Scientist: A tyrosine sits on one of the target's helices, with leucine, alanine and valine nearby and acidic loops beyond. The target is an orphan protein from an unclassified Marinomonas, possibly just one domain of it, and the binder is a nanobody.

Target: MFSLGCAYRHAKTVFILPTPPKGEYLVDPNGHLNQPCVADIIAQDGNHWRKILTIMAKLTAGKMDWREYRDTRLIQESECVLFQMPEYLDQDKRYYVCGGQMQSLVKETRDFIQLDEKGLIKVDQNLIFCPYPDYRQFPNKLIDLNLAYLNQVLENK

Starting nanobody: QVQLQESGGGLVQPGGSLRLSCAASGDVNDRTIMGWYRQAPGHQRELVAVKLTADLITYTESVKGRFTISRDNARKMVYLQMNSLKPEDTAVYYCNALGASITGGKLRIYSYWGQGTQVTVSS

Co-folded model of the target and the binder:
């Protein structure tokens, strides 16, 4: 299974996005995927991925400054990005399924609780439906709504 | 374990008002997210109002300005004041509590529902 960031089995938080970064740094000479740091991704894939990584950091930094978290911790030990739905969801991991394309791939036996008026933030235990991570679709107001939900969890970490 | 009991539903004419109450018991604290949802026959359950924090409250568009959610943490009560009621507001209204706990080192996120209270708006 293709993943970006820390190994999937070790990740506590998994972001599920439709399209990987396009930079040549992703493929080694043998055709296997490299694991770039945030700086490599931003340098090669530009503002589009900077916005994605910024929103991911705001969602995962906890009490740490999100800019410092993005630049030093994000996707190193606790987070990964998948570009396909995993066959099984691990109940010990938190999953952000970002955007309608990836959300349409989730099996229909879920009892989601909608948290915002337009249904952009929906939760079922460890599964979170949220917008595609760009500032227009995922503004700070929706990030704050997610964090209010997550504060019940993160304080015990 | 959380138990939720709704009350205050009934039959009302268009333009009327009702106040729904939800009494919570069990493992509920000030951080437990509580809200109101409704389900009309043949429709999926939809959000009416949810109070995530004192300052972060979400309403569905069709009830903004008419409905007000409020919460009494000391009494573990959640209320929905419904004004200017319309026939389209006819539904079973459910109280929901959404929380998390750590038991045995494992995070558990849980959702509890009341049994619902019927609101009928008709002339």
């Amino acid at each position: 299974m293709f993943s970006l960031g820390c190994a999937y089995r070790h990740a506590k938080t998994v972001f599920i996005l439709p399209t990987p970064p396009k930079g040549e740094y992703l493929v080694d000479p043998n055709g296997h995927l490299n694991q770039p740091c945030v700086a490599d991704i931003i340098a090669q894939d530009g503002n589009h991925w900077r916005k994605i990584l910024t929103i991911m950091a705001k969602l995962t930094a906890g009490k740490m400054d999100w800019r410092e978290y993005r630049d030093t911790r994000l996707i190193q030990e606790s987070e990964c990005v998948l570009f396909q739905m995993p066959e099984y969801l691990d109940q010990d991991k938190r999953y952000y399924v970002c955007g309608g394309q990836m959300q349409s791939l989730v099996k229909e036996t879920r009892d989601f609780i909608q948290l915002d008026e337009k249904g952009l933030i929906k939760v079922d235990q460890n599964l979170i439906f949220c917008p595609y991570p760009d500032y227009r679709q995922f503004p700070n107001k929706l990030i704050d709504l997610n964090l209010a939900y997550l504060n019940q969890v993160l304080e015990n970490k | 374990q959380v138990q939720l009991q709704e009350s205050g539903g009934g039959l009302v004419q268009p333009g009327g008002s009702l106040r729904l109450s939800c009494a919570a018991s069990g493992d509920v604290n000030d951080r437990t997210i509580m809200g109101w949802y409704r389900q009309a026959p043949g429709h999926q359950r939809e959000l009416v109002a949810v109070k995530l924090t004192a300052d972060l409250i979400t309403y569905t568009e069709s009830v903004k300005g008419r409905f007000t959610i409020s919460r009494d943490n000391a009494r573990k009560m959640v209320y929905l004041q419904m004004n200017s009621l319309k026939p389209e507001d006819t539904a079973v209204y459910y109280c929901n509590a959404l929380g998390a706990s750590i038991t045995g080192g494992k995070l558990r996120i849980y959702s509890y529902w009341g049994q619902g209270t019927q609101v009928t708006v008709s002339s």

Colleague: That tyrosine is target Tyr149, touched by binder Ile33, Leu98 and Ile109. Numbering runs sequentially along each chain, not by an antibody scheme. Every structure and outcome here is computed, and none is measured.

Scientist: Each step edits the parent, the best design so far. What about Ala100→Ser in the binder's CDR3? The alanine's backbone hydrogen-bonds to target Gln152.

Colleague: It is predicted to weaken binding, so the parent stays. The variant cannot be placed reliably. Serine can make the same backbone bond, so that contact doesn't explain the loss.

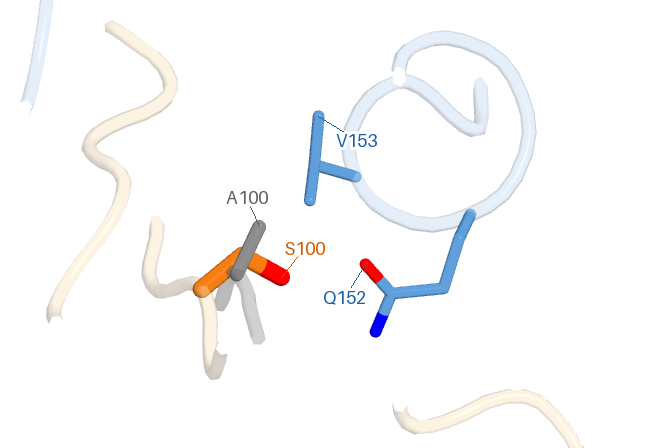
Ala100→Ser near target Gln152 and Val153, with the old side chain gray, the new one orange and target residues blue. Throughout, dashed lines are the polar contacts of just the one model drawn; only those that persist from model to model count as bonds in the text.

Scientist: And Ile33→Val/Thr58→Ser? In CDR1, Ile33 touches target Tyr149. In CDR2, Thr58 hydrogen-bonds to the backbone of target Leu115 and lies against Asp116 and Glu117.

Colleague: This is a poorer predicted binder, with no dependable pose. Each edit removes a methyl group, which may loosen the fit, but their effects can't be separated.

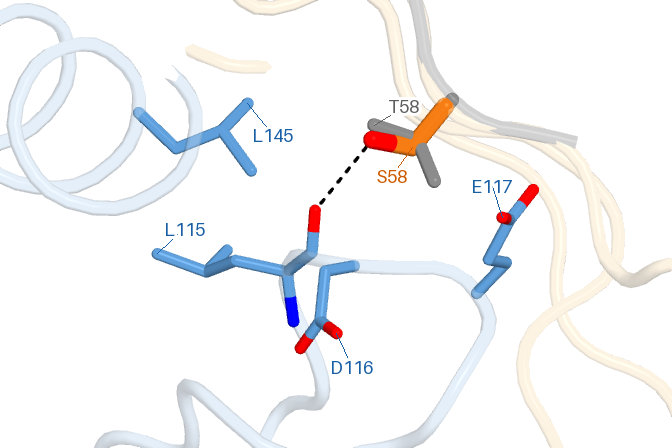
Thr58→Ser beside target Leu115, Asp116 and Glu117.

Scientist: What does Thr58→Ile do alone, at that same target loop?

Colleague: The modelled interaction gets much weaker, and the pose is uncertain. Isoleucine has no hydroxyl to offer the target backbone, and its extra bulk may fit badly beside acidic residues.

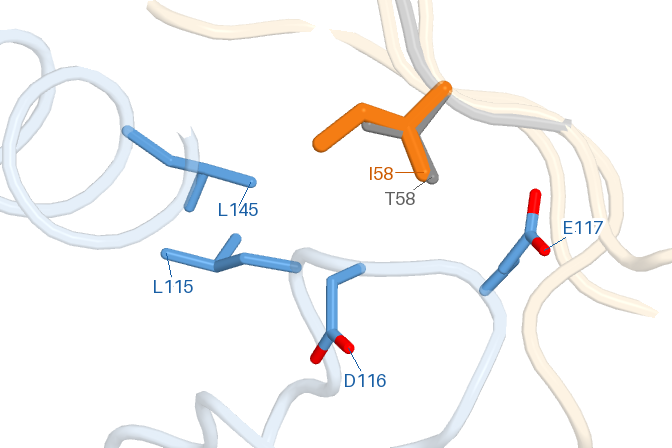
Thr58→Ile laid onto the parent's pose, near target Leu115, Asp116 and Glu117.

Scientist: Take Arg31→Tyr/Leu56→Phe. Arg31 in CDR1 forms a salt bridge with target Glu155, and Leu56 in CDR2 touches target Leu145.

Colleague: The pair is predicted to strengthen binding greatly and becomes the parent. Tyr31 meets target Asn156, while Phe56 spreads over Asp144, Leu145 and Ala148. Binder Leu52 and Thr53 now reach target Gln152, and binder Arg108 pairs with Asp92, though Leu107 eases off target Val153 and Ile109 off Tyr149. The broader ring at 56 plausibly covers the helix better, but either edit could drive the gain.

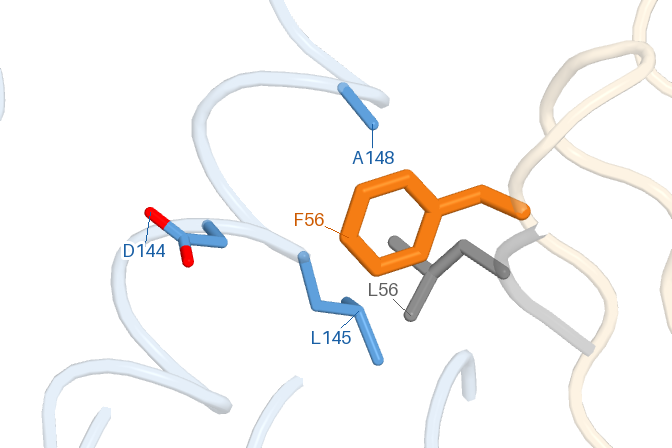
Leu56→Phe against target Asp144, Leu145 and Ala148.

Scientist: How about Asn96→Glu/Gly99→Asn in CDR3? Asn96 rests against target Ile113, and Gly99 has no lasting contact.

Colleague: They are predicted to destabilize the complex severely, and no trustworthy pose emerges. Glutamate would put a charge beside a hydrophobic side chain, and the loop may need glycine's flexibility.

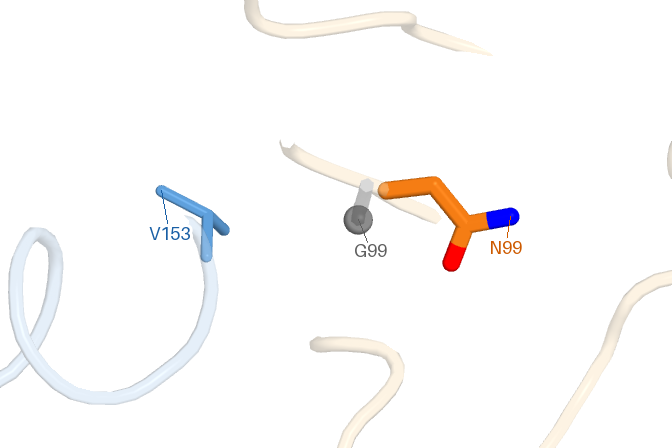
Gly99→Asn laid onto the parent's pose, near target Val153.

Scientist: And Tyr59→Asn/Leu98→Ile? Tyr59 in CDR2 only grazes target Glu117, while Leu98 in CDR3 touches target Ile113 and Tyr149.

Colleague: That makes a far poorer predicted binder, whose placement is unclear. Isoleucine branches closer to the backbone and may not fit as leucine does, though losing the tyrosine could matter too.

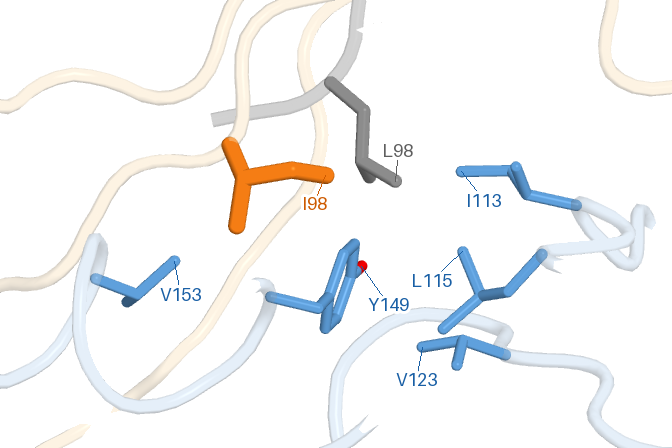
Leu98→Ile among target Ile113, Leu115, Val123 and Tyr149.

Scientist: What of Ala100→Val/Leu107→Phe, both in CDR3? Ala100 now touches target Val153, and Leu107 just brushes Val153, Leu154 and Lys157.

Colleague: The edits are predicted to impair binding sharply. Val100 still meets target Val153, and Phe107 lies against Arg94 and Val153. Those contacts don't explain the loss, but they show that more contact need not help.

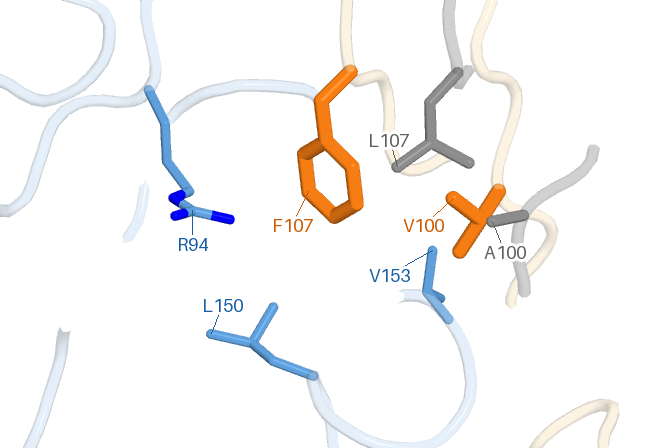
Ala100→Val/Leu107→Phe near target Arg94, Leu150 and Val153, with the old binder laid onto the new pose.

Scientist: Consider Asn29→Glu/Ala100→Ile. Asn29 in CDR1 has no consistent partner, and Ala100 sits against target Val153.

Colleague: Here the modelled interaction gets far weaker, with no reliable pose. Together with the valine variant, this suggests little room at 100, although neither larger residue appears alone.

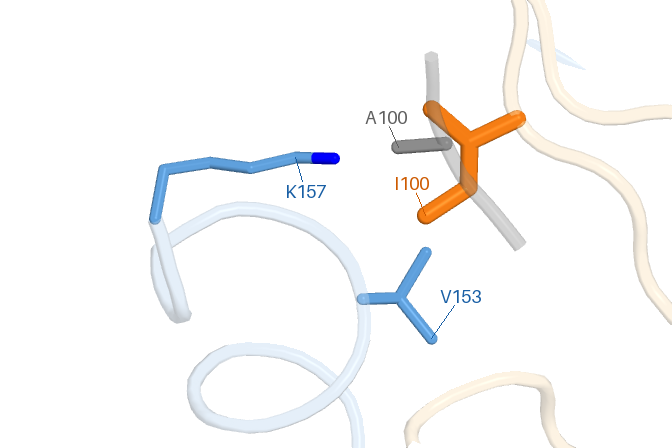
Ala100→Ile near target Val153 and Lys157.

Scientist: And Tyr31→Lys/Leu98→Phe? Tyr31 touches target Asn156, and Leu98 spans target Ile113 and Tyr149.

Colleague: Binding is predicted to weaken greatly, and the arrangement is unresolved. Phenylalanine may be too large for leucine's space, or the loss of the ring at 31 may be responsible.

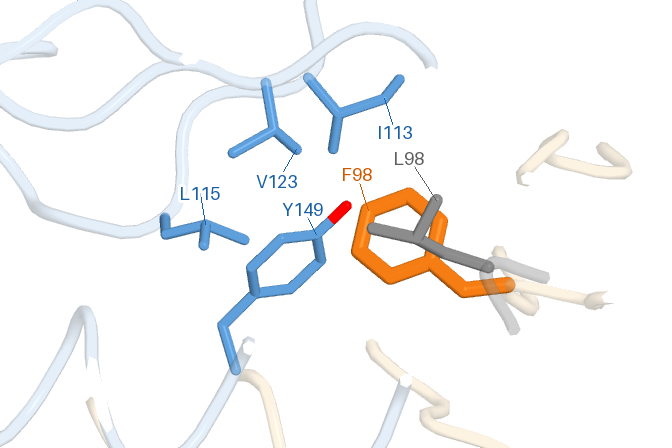
Leu98→Phe among target Ile113, Leu115, Val123 and Tyr149.

Scientist: What happens with Phe56→Gln alone? The ring covers target Asp144, Leu145 and Ala148.

Colleague: This step is predicted to destabilize the complex markedly, leaving the pose in doubt. A polar amide is probably a poor cover for leucine and alanine. As a lone edit, it shows that position 56 matters.

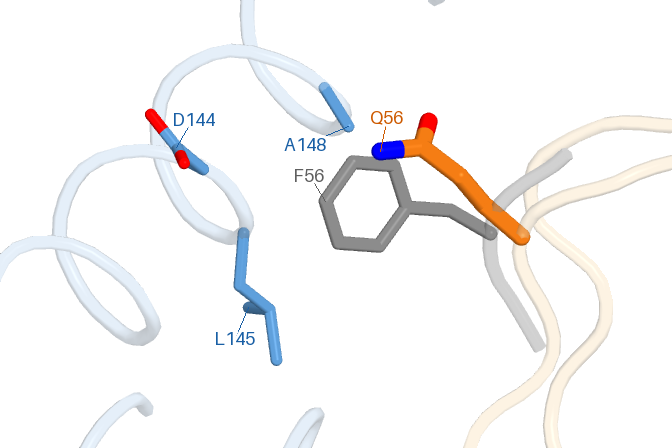
Phe56→Gln laid onto the parent's pose, beside target Asp144, Leu145 and Ala148.

Scientist: How does Ser111→Lys fare? This CDR3 serine touches target Ile113.

Colleague: It gives a better predicted binder, which becomes the parent. Lys111 still touches Ile113, forms a salt bridge with target Asp124, and lies against target Asp111, hydrogen-bonding to its backbone. Binder Arg108 also gains a hydrogen bond to target Gln91. Lysine likely suits the spot because its hydrocarbon stem can rest on isoleucine while its charged tip reaches the acids.

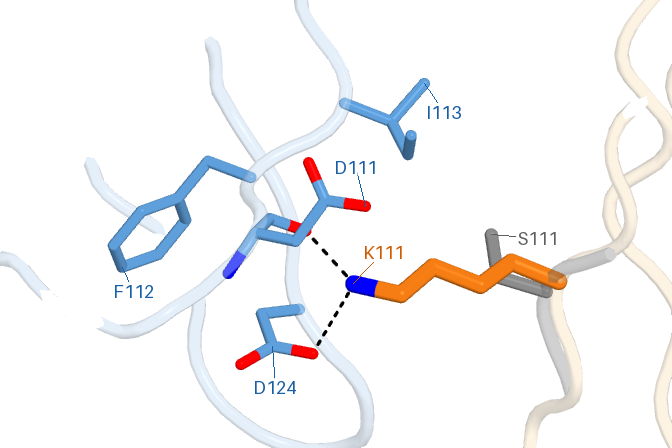
Ser111→Lys among target Asp111, Phe112, Ile113 and Asp124.

Scientist: Then Leu52→Phe/Leu98→Asn? Leu52 in CDR2 touches target Leu145, Ala148 and Tyr149, and its backbone hydrogen-bonds to Gln152. Leu98 touches target Ile113.

Colleague: The combination is predicted to impair binding heavily, and the nanobody sits differently. Phe52 meets target Leu115, Leu145 and Tyr149 but loses Ala148 and the Gln152 bond. Asn98 only skims Gln152. Extra bulk at 52 or lost hydrophobic contact at 98 could each displace the binder.

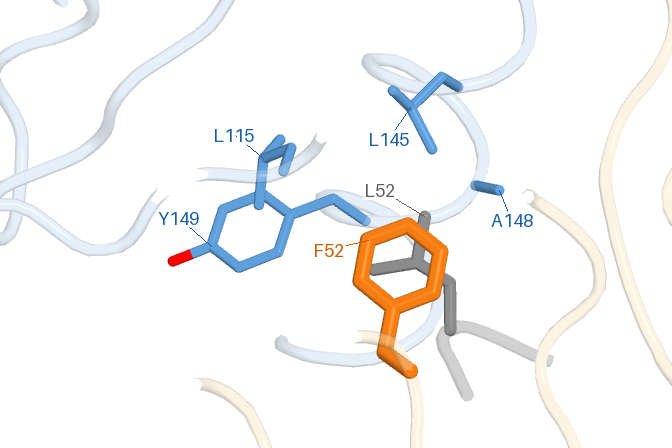
Leu52→Phe near target Leu115, Leu145, Ala148 and Tyr149.

Scientist: What about Ala100→Ser/Ile109→Pro in CDR3? In this parent, Ala100 touches target Asn156, and Ile109 touches target Gln125 and Val153.

Colleague: The modelled interaction gets stronger, and both edits carry forward. Ser100 hydrogen-bonds to the backbone of target Val153. Pro109 lies against target Gln125 and Leu154, with a backbone hydrogen bond to Gln125. Binder Tyr31 shifts from Glu155 and Asn156 to Gln152 and Lys157, Ile33 gains Val153, and Asn29 loses a bond to Asn156. Proline may stiffen the loop in a useful shape. Since Ala100→Ser alone is unfavorable in the starting design, the serine either depends on its surroundings or is a cost that the proline outweighs.

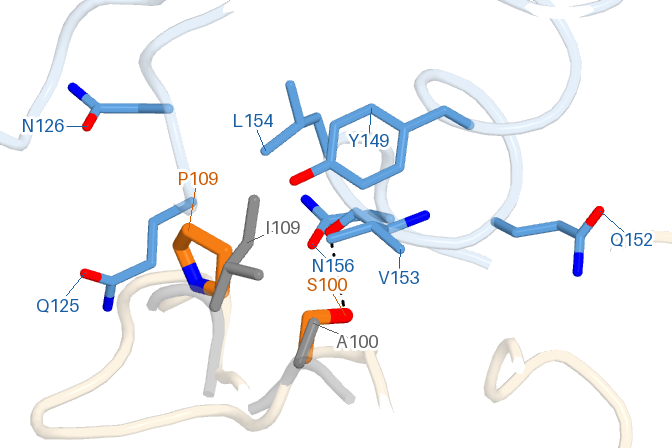
Ala100→Ser/Ile109→Pro near target Gln125, Gln152, Val153 and Leu154.

Scientist: And Leu98→Lys/Lys106→Arg? Leu98 touches target Ile113 and Tyr149, and Lys106, also in CDR3, forms a salt bridge with target Asp92.

Colleague: The variant is a much poorer predicted binder and has no convincing pose. Arginine keeps the charge at 106, so the likelier cause is lysine's charge in the hydrophobic surroundings of 98.

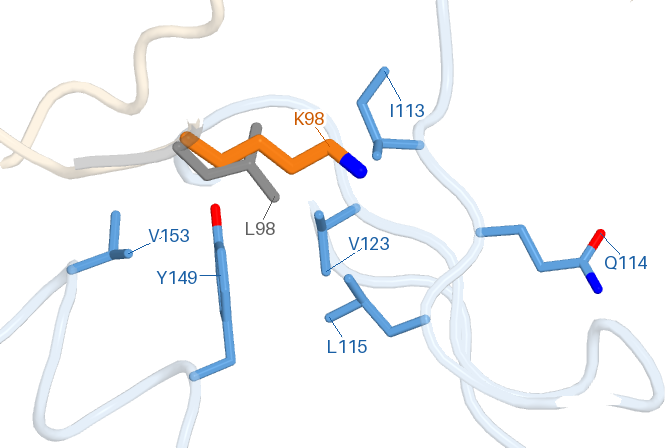
Leu98→Lys laid onto the parent's pose, among target Ile113, Leu115, Val123 and Tyr149.

Scientist: What does Leu52→Met/Pro109→Ser do? Leu52 lies along the target helix from Leu145 to Gln152, and Pro109 meets target Gln125 and Leu154.

Colleague: It is predicted to weaken binding substantially, with no settled placement. Both replacements are more flexible and may hold the fit less well, but neither is isolated.

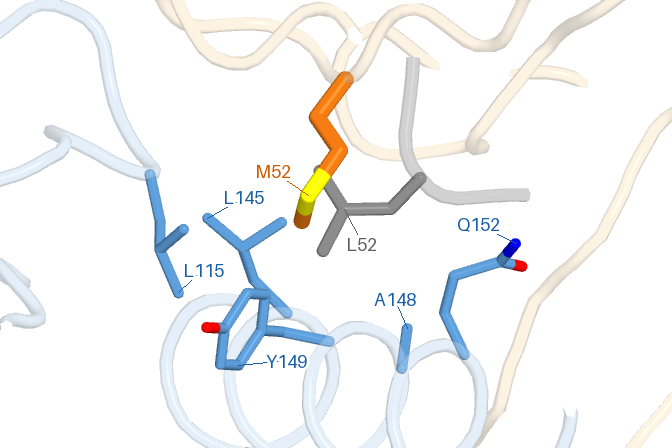
Leu52→Met beside target Leu145, Ala148, Tyr149 and Gln152.

Scientist: Which design comes out best overall?

Colleague: The one carrying Arg31→Tyr/Leu56→Phe/Ala100→Ser/Ile109→Pro/Ser111→Lys. It is a far better predicted binder than the start, and its interface is modelled with confidence.

Final nanobody: QVQLQESGGGLVQPGGSLRLSCAASGDVNDYTIMGWYRQAPGHQRELVAVKLTADFITYTESVKGRFTISRDNARKMVYLQMNSLKPEDTAVYYCNALGSSITGGKLRPYKYWGQGTQVTVSS

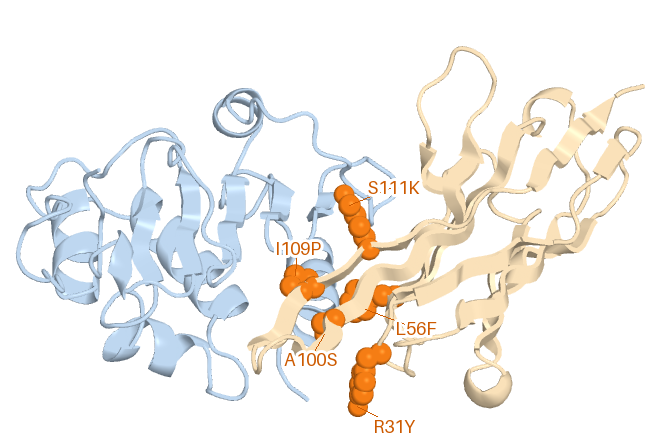
The final complex, with the target pale blue, the binder pale orange and the side chains that differ from the start as orange spheres.

Scientist: So what does this target want from a binder?

Colleague: The predictions favor hydrophobic cover for its helix around Leu145, Ala148 and Tyr149, supplied by binder Ile33, Leu52, Phe56 and Leu98. Target Ile113 is covered by Leu98 and Asn96, along with framework Tyr37 and Trp113. Around that core, they favor threonine at 58 to bond with the target backbone, and positive side chains facing the acids: Lys111 at target Asp111 and Asp124, and Lys106 and Arg108 at Asp92. Lone edits support positions 56, 58 and 111 most directly. Tyr31, Ser100 and Pro109 are favored only as members of pairs.

The predictions argue against glutamine at 56, isoleucine at 58 and, less certainly, larger side chains at 100. Every variant that replaces Leu52 or Leu98 is also a far poorer predicted binder, though always with a second edit, so even a similar hydrophobic residue is a risk there.